Client: The target is a thioesterase family protein from Vagococcus.

Target sequence: MTYLEKDYLVEPQFSAQAMGSGELAVLATPAIVAFAENTCQKIAQEFLTSQETTVGVFLDVKHLRASAIGGYVKVKARLIERTDTILTYDFEVFENETCLAKGTHRRAIVEIERFMSKLIE

Starting minibinder: SRSILEEVLRLMLEFLREAERAFERMVREGNDDFFFFSVRIEIYFFYDKDGRIVDVIVKADVRFFTRRELEELERAQ

Consultant: Every structure and change in binding here is predicted, not measured.

Client: What comes of swapping isoleucine 4 to valine and leucine 9 to arginine, in the binder's first helix?

Consultant: Ile4 rests against target Leu119, while Leu9 has no lasting contact. The variant is predicted to strengthen binding greatly and becomes the working design. Val4 packs against target Phe115 and Leu119 and makes backbone hydrogen bonds with Phe115 and Ser117, while binder Arg2 bonds to target Leu119. Arg9 finds no steady partner. The smaller valine may let the helix settle closer, though neither swap is tested alone.

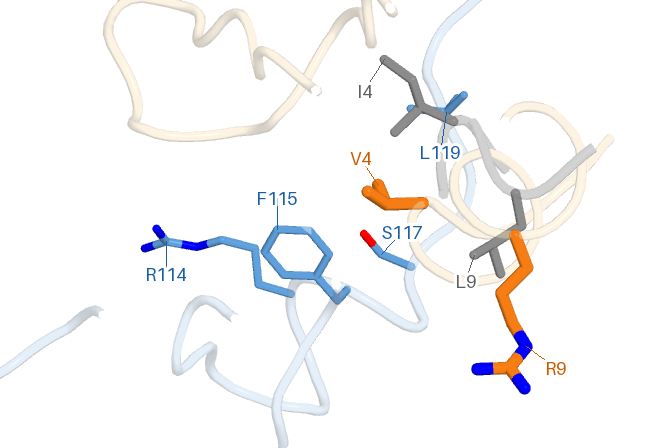
Isoleucine 4 to valine and leucine 9 to arginine, old side chains gray and new orange, with target Phe115, Ser117 and Leu119 in blue. Each close-up shows one of several predicted models, with close polar atoms joined by dashes; a bond that most other predictions lack is treated as absent in the text.

Client: What about arginine 2 to tyrosine, just before that helix, and leucine 5 to tyrosine, within it?

Consultant: Arg2 has that backbone bond, and Leu5 meets target Val55, Phe115 and Met116. Predicted binding is about the same, so neither is kept. Both tyrosines only graze the target, so their extra bulk seems to add little.

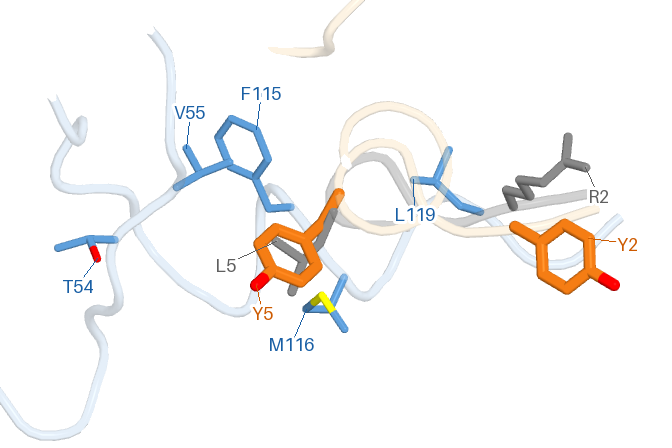
Arginine 2 and leucine 5 to tyrosine, with target Val55, Met116 and Leu119.

Client: And serine 38 to arginine with phenylalanine 45 to leucine, on the first strand?

Consultant: Ser38 touches target Lys62, and Phe45 covers target Val55, Val57 and Phe115. Expected binding is essentially unchanged, and the working design stands. Arg38 adds a salt bridge to target Asp60, but Leu45 reaches only Val57 of that patch, so gain and loss may cancel.

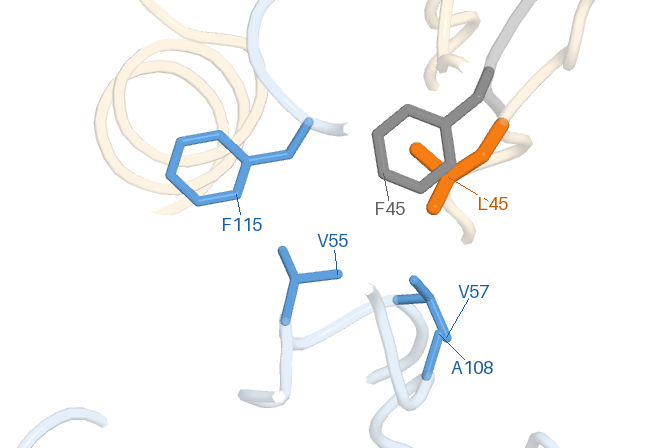
Phenylalanine 45 to leucine, with target Val55, Val57 and Phe115.

Client: How about glutamate 24 to glutamine in the first helix, with isoleucine 53 to leucine in a loop?

Consultant: Glu24 hydrogen-bonds to the target backbone at Glu23 and Leu24, close to Glu23's negative charge. Ile53 lies against target Arg114 and Phe115. Predicted binding holds level, so the variant is set aside. Gln24 keeps the bond to Glu23 without the repulsion, while Leu53 merely brushes the target, possibly offsetting a benefit.

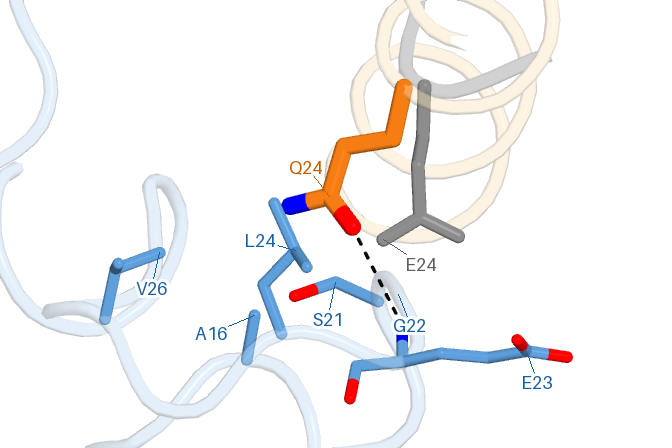
Glutamate 24 to glutamine, with target Gly22, Glu23 and Leu24.

Client: Glutamate 7 to aspartate in the first helix, and glutamate 42 to tyrosine on the first strand?

Consultant: Glu7 touches target Leu119, and Glu42 target Phe58. This pair is expected to hurt. Tyr42 still meets Phe58, but the shorter Asp7 loses its contact, and binder residues 2 to 4 lose some too, suggesting a loosened helix tip.

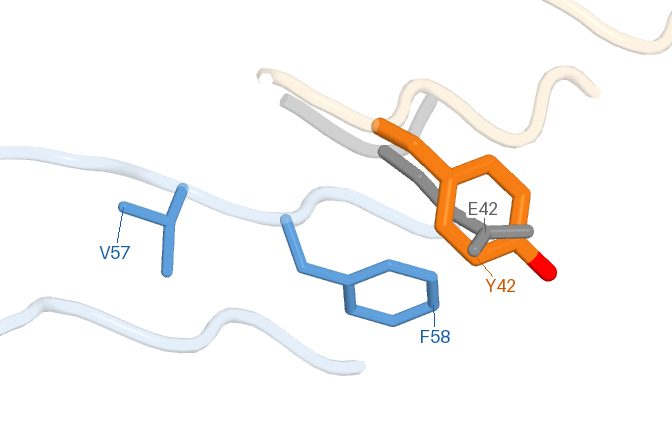
Glutamate 42 to tyrosine, with target Val57 and Phe58.

Client: What of leucine 16 to valine in the first helix, and valine 39 to alanine on the first strand?

Consultant: Leu16 nestles against target Pro30, Val33 and Leu59, and Val39 pairs backbones with target Val61. Predicted binding is much weaker. Ala39 keeps the pairing, but Val16 no longer reaches Leu59, touching target Thr29 instead. Trimming both side chains probably leaves the hydrophobic interface underfilled.

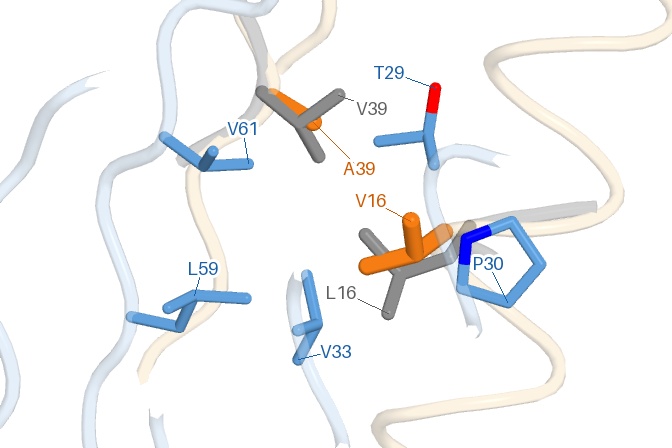
Leucine 16 to valine and valine 39 to alanine, with target Pro30, Val33, Leu59 and Val61.

Client: Suppose the swaps are glutamate 24 to leucine and, in the second helix, glutamate 74 to glutamine?

Consultant: Glu24 bonds to the target loop at Glu23 and Leu24, while Glu74 has no stable contact. The variant is expected to be a weaker binder. The new leucine only skims target Ser21 and Gly22, and its side chain cannot hydrogen-bond, which is the likely cost.

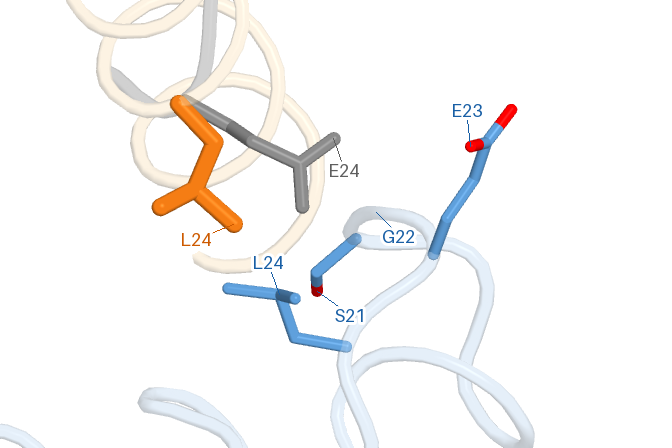
Glutamate 24 to leucine, with target Ser21, Gly22 and Glu23.

Client: And valine 4 to leucine, with phenylalanine 36 to tyrosine on the first strand?

Consultant: Val4 holds target Phe115, Ser117 and Leu119, and Phe36 leans on target Leu64. These swaps are predicted to weaken binding. Tyr36 touches target Lys62 as well as Leu64, but Leu4 has no steady contact, suggesting that it fits poorly where valine sits.

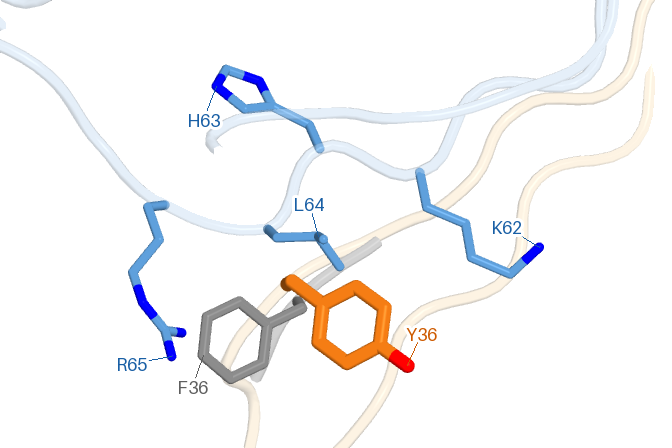
Phenylalanine 36 to tyrosine, with target Lys62 and Leu64.

Client: What happens with glutamate 24 to serine and, in a loop, arginine 52 to leucine?

Consultant: Glu24 lies along target Gly22 to Leu24, and Arg52 touches target Ile120. Predicted binding is far weaker. Both new residues make only glancing contact, and binder residues 2 and 4 each lose a backbone bond. Serine is polar but probably too short to replace glutamate's hydrogen bonds.

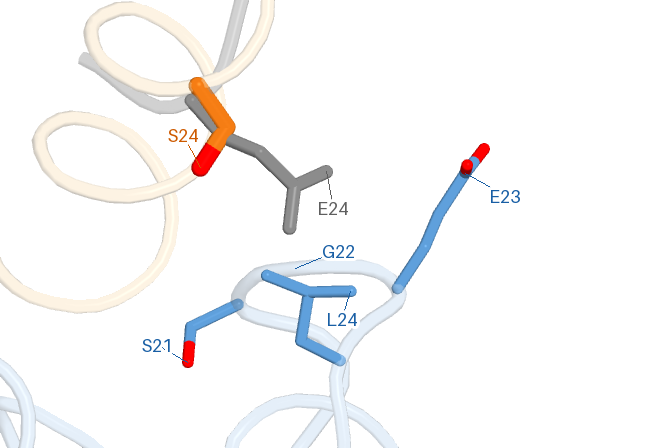
Glutamate 24 to serine, with target Ser21, Glu23 and Leu24.

Client: Serine 1 to glutamine at the chain's tip, with glutamate 20 to serine in the first helix?

Consultant: Ser1 hardly reaches target Lys118 and Glu121, whereas Glu20 hydrogen-bonds to target Ser21 and Thr29 and rests on Ala28. The combination is expected to hurt. Gln1 gains a bond to Lys118, but Ser20 holds only Ser21. Losing the bridge to Thr29 probably outweighs that gain.

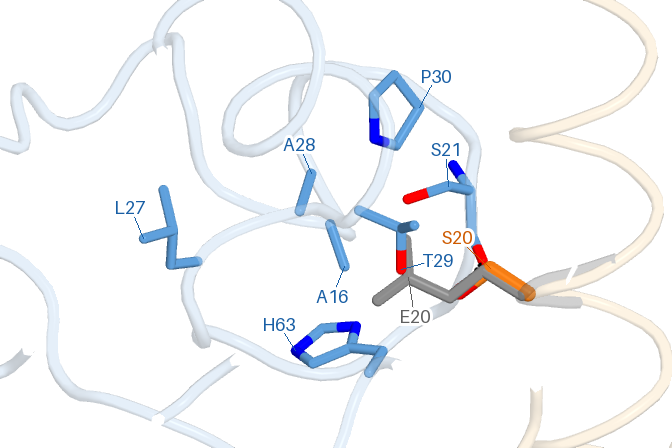
Glutamate 20 to serine, with target Ser21, Ala28 and Thr29.

Client: How does glutamate 20 to tryptophan fare, with isoleucine 43 to leucine on the first strand?

Consultant: Glu20 makes that bridge, and Ile43 both packs against target Val57 and pairs with its backbone. This is expected to be a much weaker binder. It cannot be placed reliably on the target, so contacts offer no explanation, though tryptophan may be too bulky for glutamate's polar site.

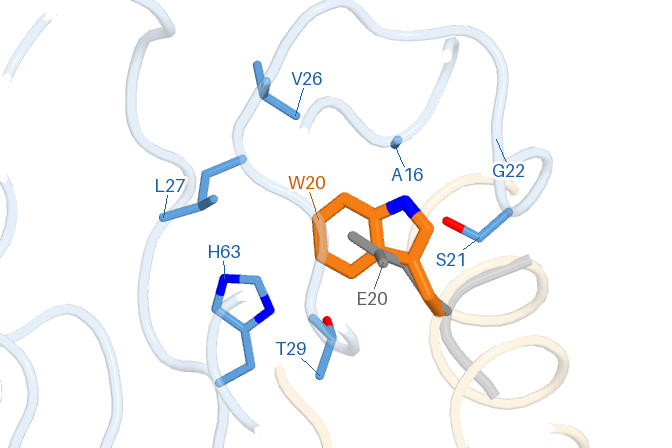
Glutamate 20 to tryptophan, with target Ser21, Thr29 and His63.

Client: And phenylalanine 37 to lysine on the first strand, with valine 56 to alanine on the second?

Consultant: Phe37 sits against target Thr29 and His63, and Val56 just grazes target Leu119. Predicted binding is weaker. Lys37 keeps both partners and adds a hydrogen bond to Thr29, while Ala56 and binder residues 2 to 4 lose contacts. A flat ring may fill this site better than a flexible, charged chain.

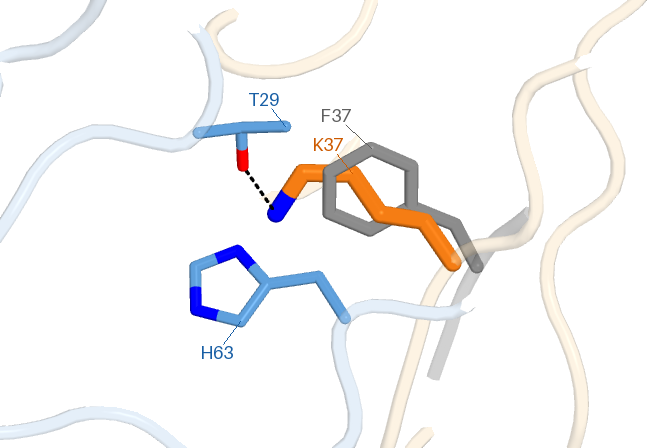
Phenylalanine 37 to lysine, with target Thr29 and His63.

Client: What about arginine 40 to glutamine on the first strand, plus arginine 52 to leucine?

Consultant: Arg40 spans target Phe58 and Asp60, and Arg52 meets target Ile120. The pair is predicted to weaken binding. Leu52 retains Ile120, but Gln40 touches only Phe58. A long, positive side chain may better suit the acidic Asp60.

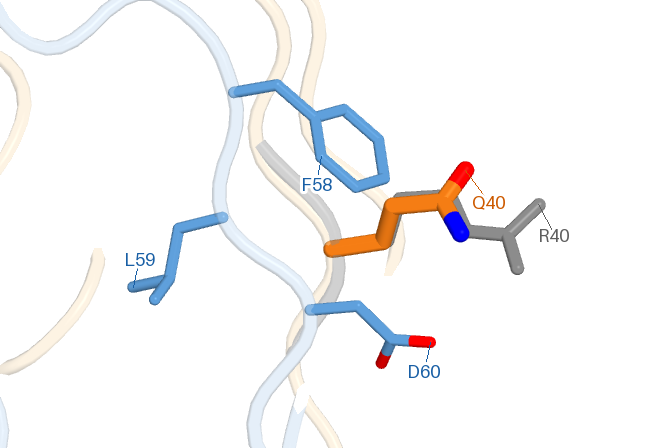
Arginine 40 to glutamine, with target Phe58 and Asp60.

Client: Arginine 21 to valine in the first helix, with arginine 40 to tyrosine?

Consultant: Arg21 hydrogen-bonds to the target backbone at Gly20 and Ser21, and Arg40 lies over target Phe58 and Asp60. These swaps are expected to hurt considerably. Val21 loses the Gly20 bond, while Tyr40 keeps both neighbours but has no positive charge. Either loss could contribute.

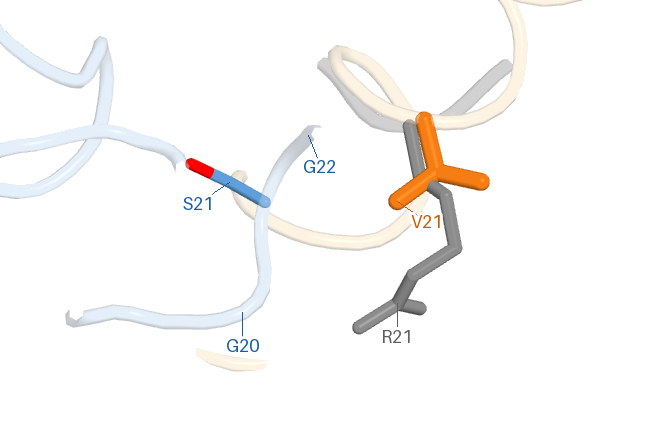
Arginine 21 to valine, with target Gly20 and Ser21.

Client: And phenylalanine 36 to valine with arginine 40 to asparagine?

Consultant: Phe36 covers target Leu64, and Arg40 target Phe58 and Asp60. Predicted binding is much weaker. Val36 still touches Leu64, and Asn40 loses Asp60. Less hydrophobic surface and the missing charge plausibly outweigh new polar contacts elsewhere.

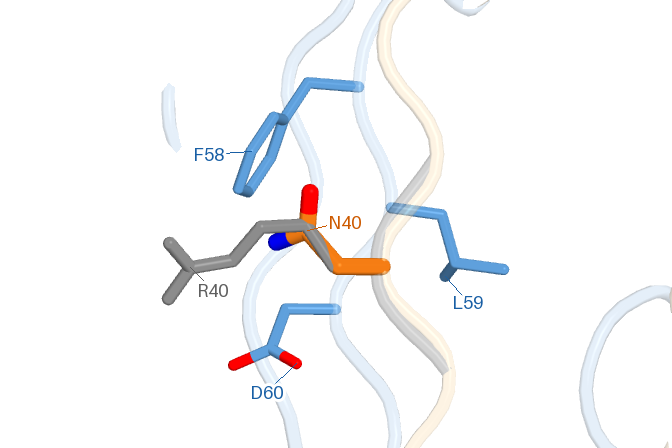
Arginine 40 to asparagine, with target Phe58 and Asp60.

Client: What of glutamate 24 to glutamine with, in a loop, aspartate 50 to asparagine?

Consultant: Glu24 bonds to the target loop beside the like-charged Glu23, and Asp50 has no lasting contact. The variant is expected to be a stronger binder and becomes the working design. Gln24 packs against target Gly22 and Leu24 and still bonds to Glu23's backbone, while Asn50 has no steady partner. Relief of repulsion is a plausible reason, but the same glutamine gives no net gain alongside isoleucine 53 to leucine, so the accompanying swap appears to matter.

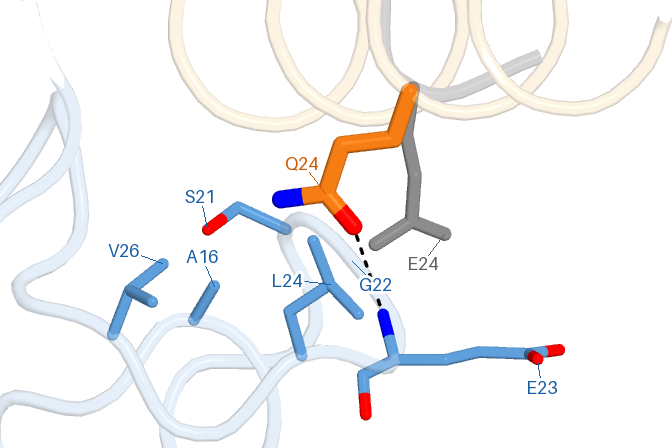
Glutamate 24 to glutamine, with target Gly22, Glu23 and Leu24.

Client: How about valine 39 to alanine with phenylalanine 45 to lysine?

Consultant: Val39 pairs with target Val61, and Phe45 covers target Val55, Val57 and Phe115. This is predicted to weaken binding sharply. No trustworthy arrangement emerges, so the new contacts are unknown. A charge on that hydrophobic patch is probably costly, and Ala39 may add to the loss.

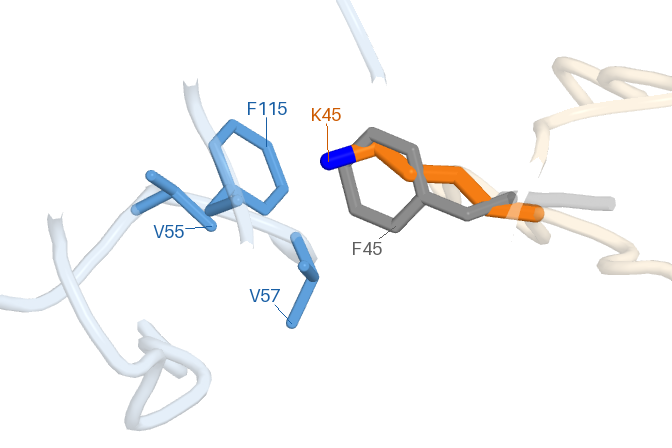
Phenylalanine 45 to lysine, with target Val55, Val57 and Phe115.

Client: Which design comes out best overall?

Consultant: The one carrying isoleucine 4 to valine, leucine 9 to arginine, glutamate 24 to glutamine and aspartate 50 to asparagine. Its interface is modelled with confidence, and predicted binding is much stronger than at the start.

Final sequence: SRSVLEEVRRLMLEFLREAERAFQRMVREGNDDFFFFSVRIEIYFFYDKNGRIVDVIVKADVRFFTRRELEELERAQ

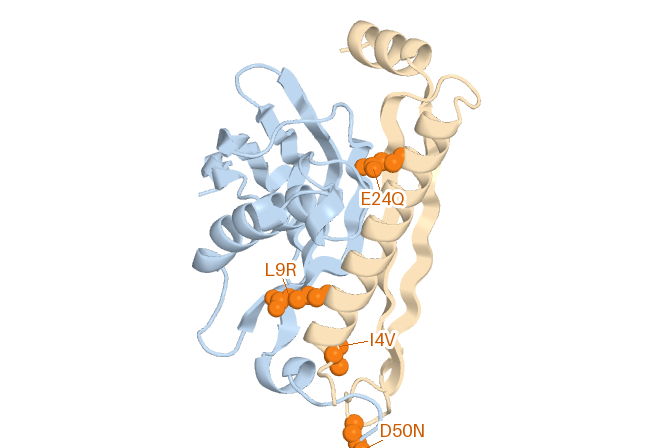
The final complex, target pale blue and binder pale orange, with side chains that differ from the start as orange spheres.

Client: So what does this target want from a binder?

Consultant: The swaps come in pairs, so individual preferences are inferred. The predictions favor a strand whose positions 37, 39, 41 and 43 pair backbones with target His63, Val61, Leu59 and Val57. Along it, they favor phenylalanine at 36, 37 and 45, valine at 39, and arginine at 40 beside target Asp60.

In the binder's first helix, they favor a compact valine at 4 against target Phe115 and Leu119, and a leucine at 16 that reaches target Leu59. Binder positions 20, 21 and 24 do best with long hydrogen-bonding side chains: glutamate bridging target Ser21 and Thr29, arginine reaching target Gly20, and glutamine, perhaps ahead of glutamate, beside target Glu23.

On the binder, the predictions argue against shortening those polar side chains or making them hydrophobic, shrinking 16 and 39, putting leucine at 4, replacing Arg40 with a neutral residue, or placing lysine at 37 or 45.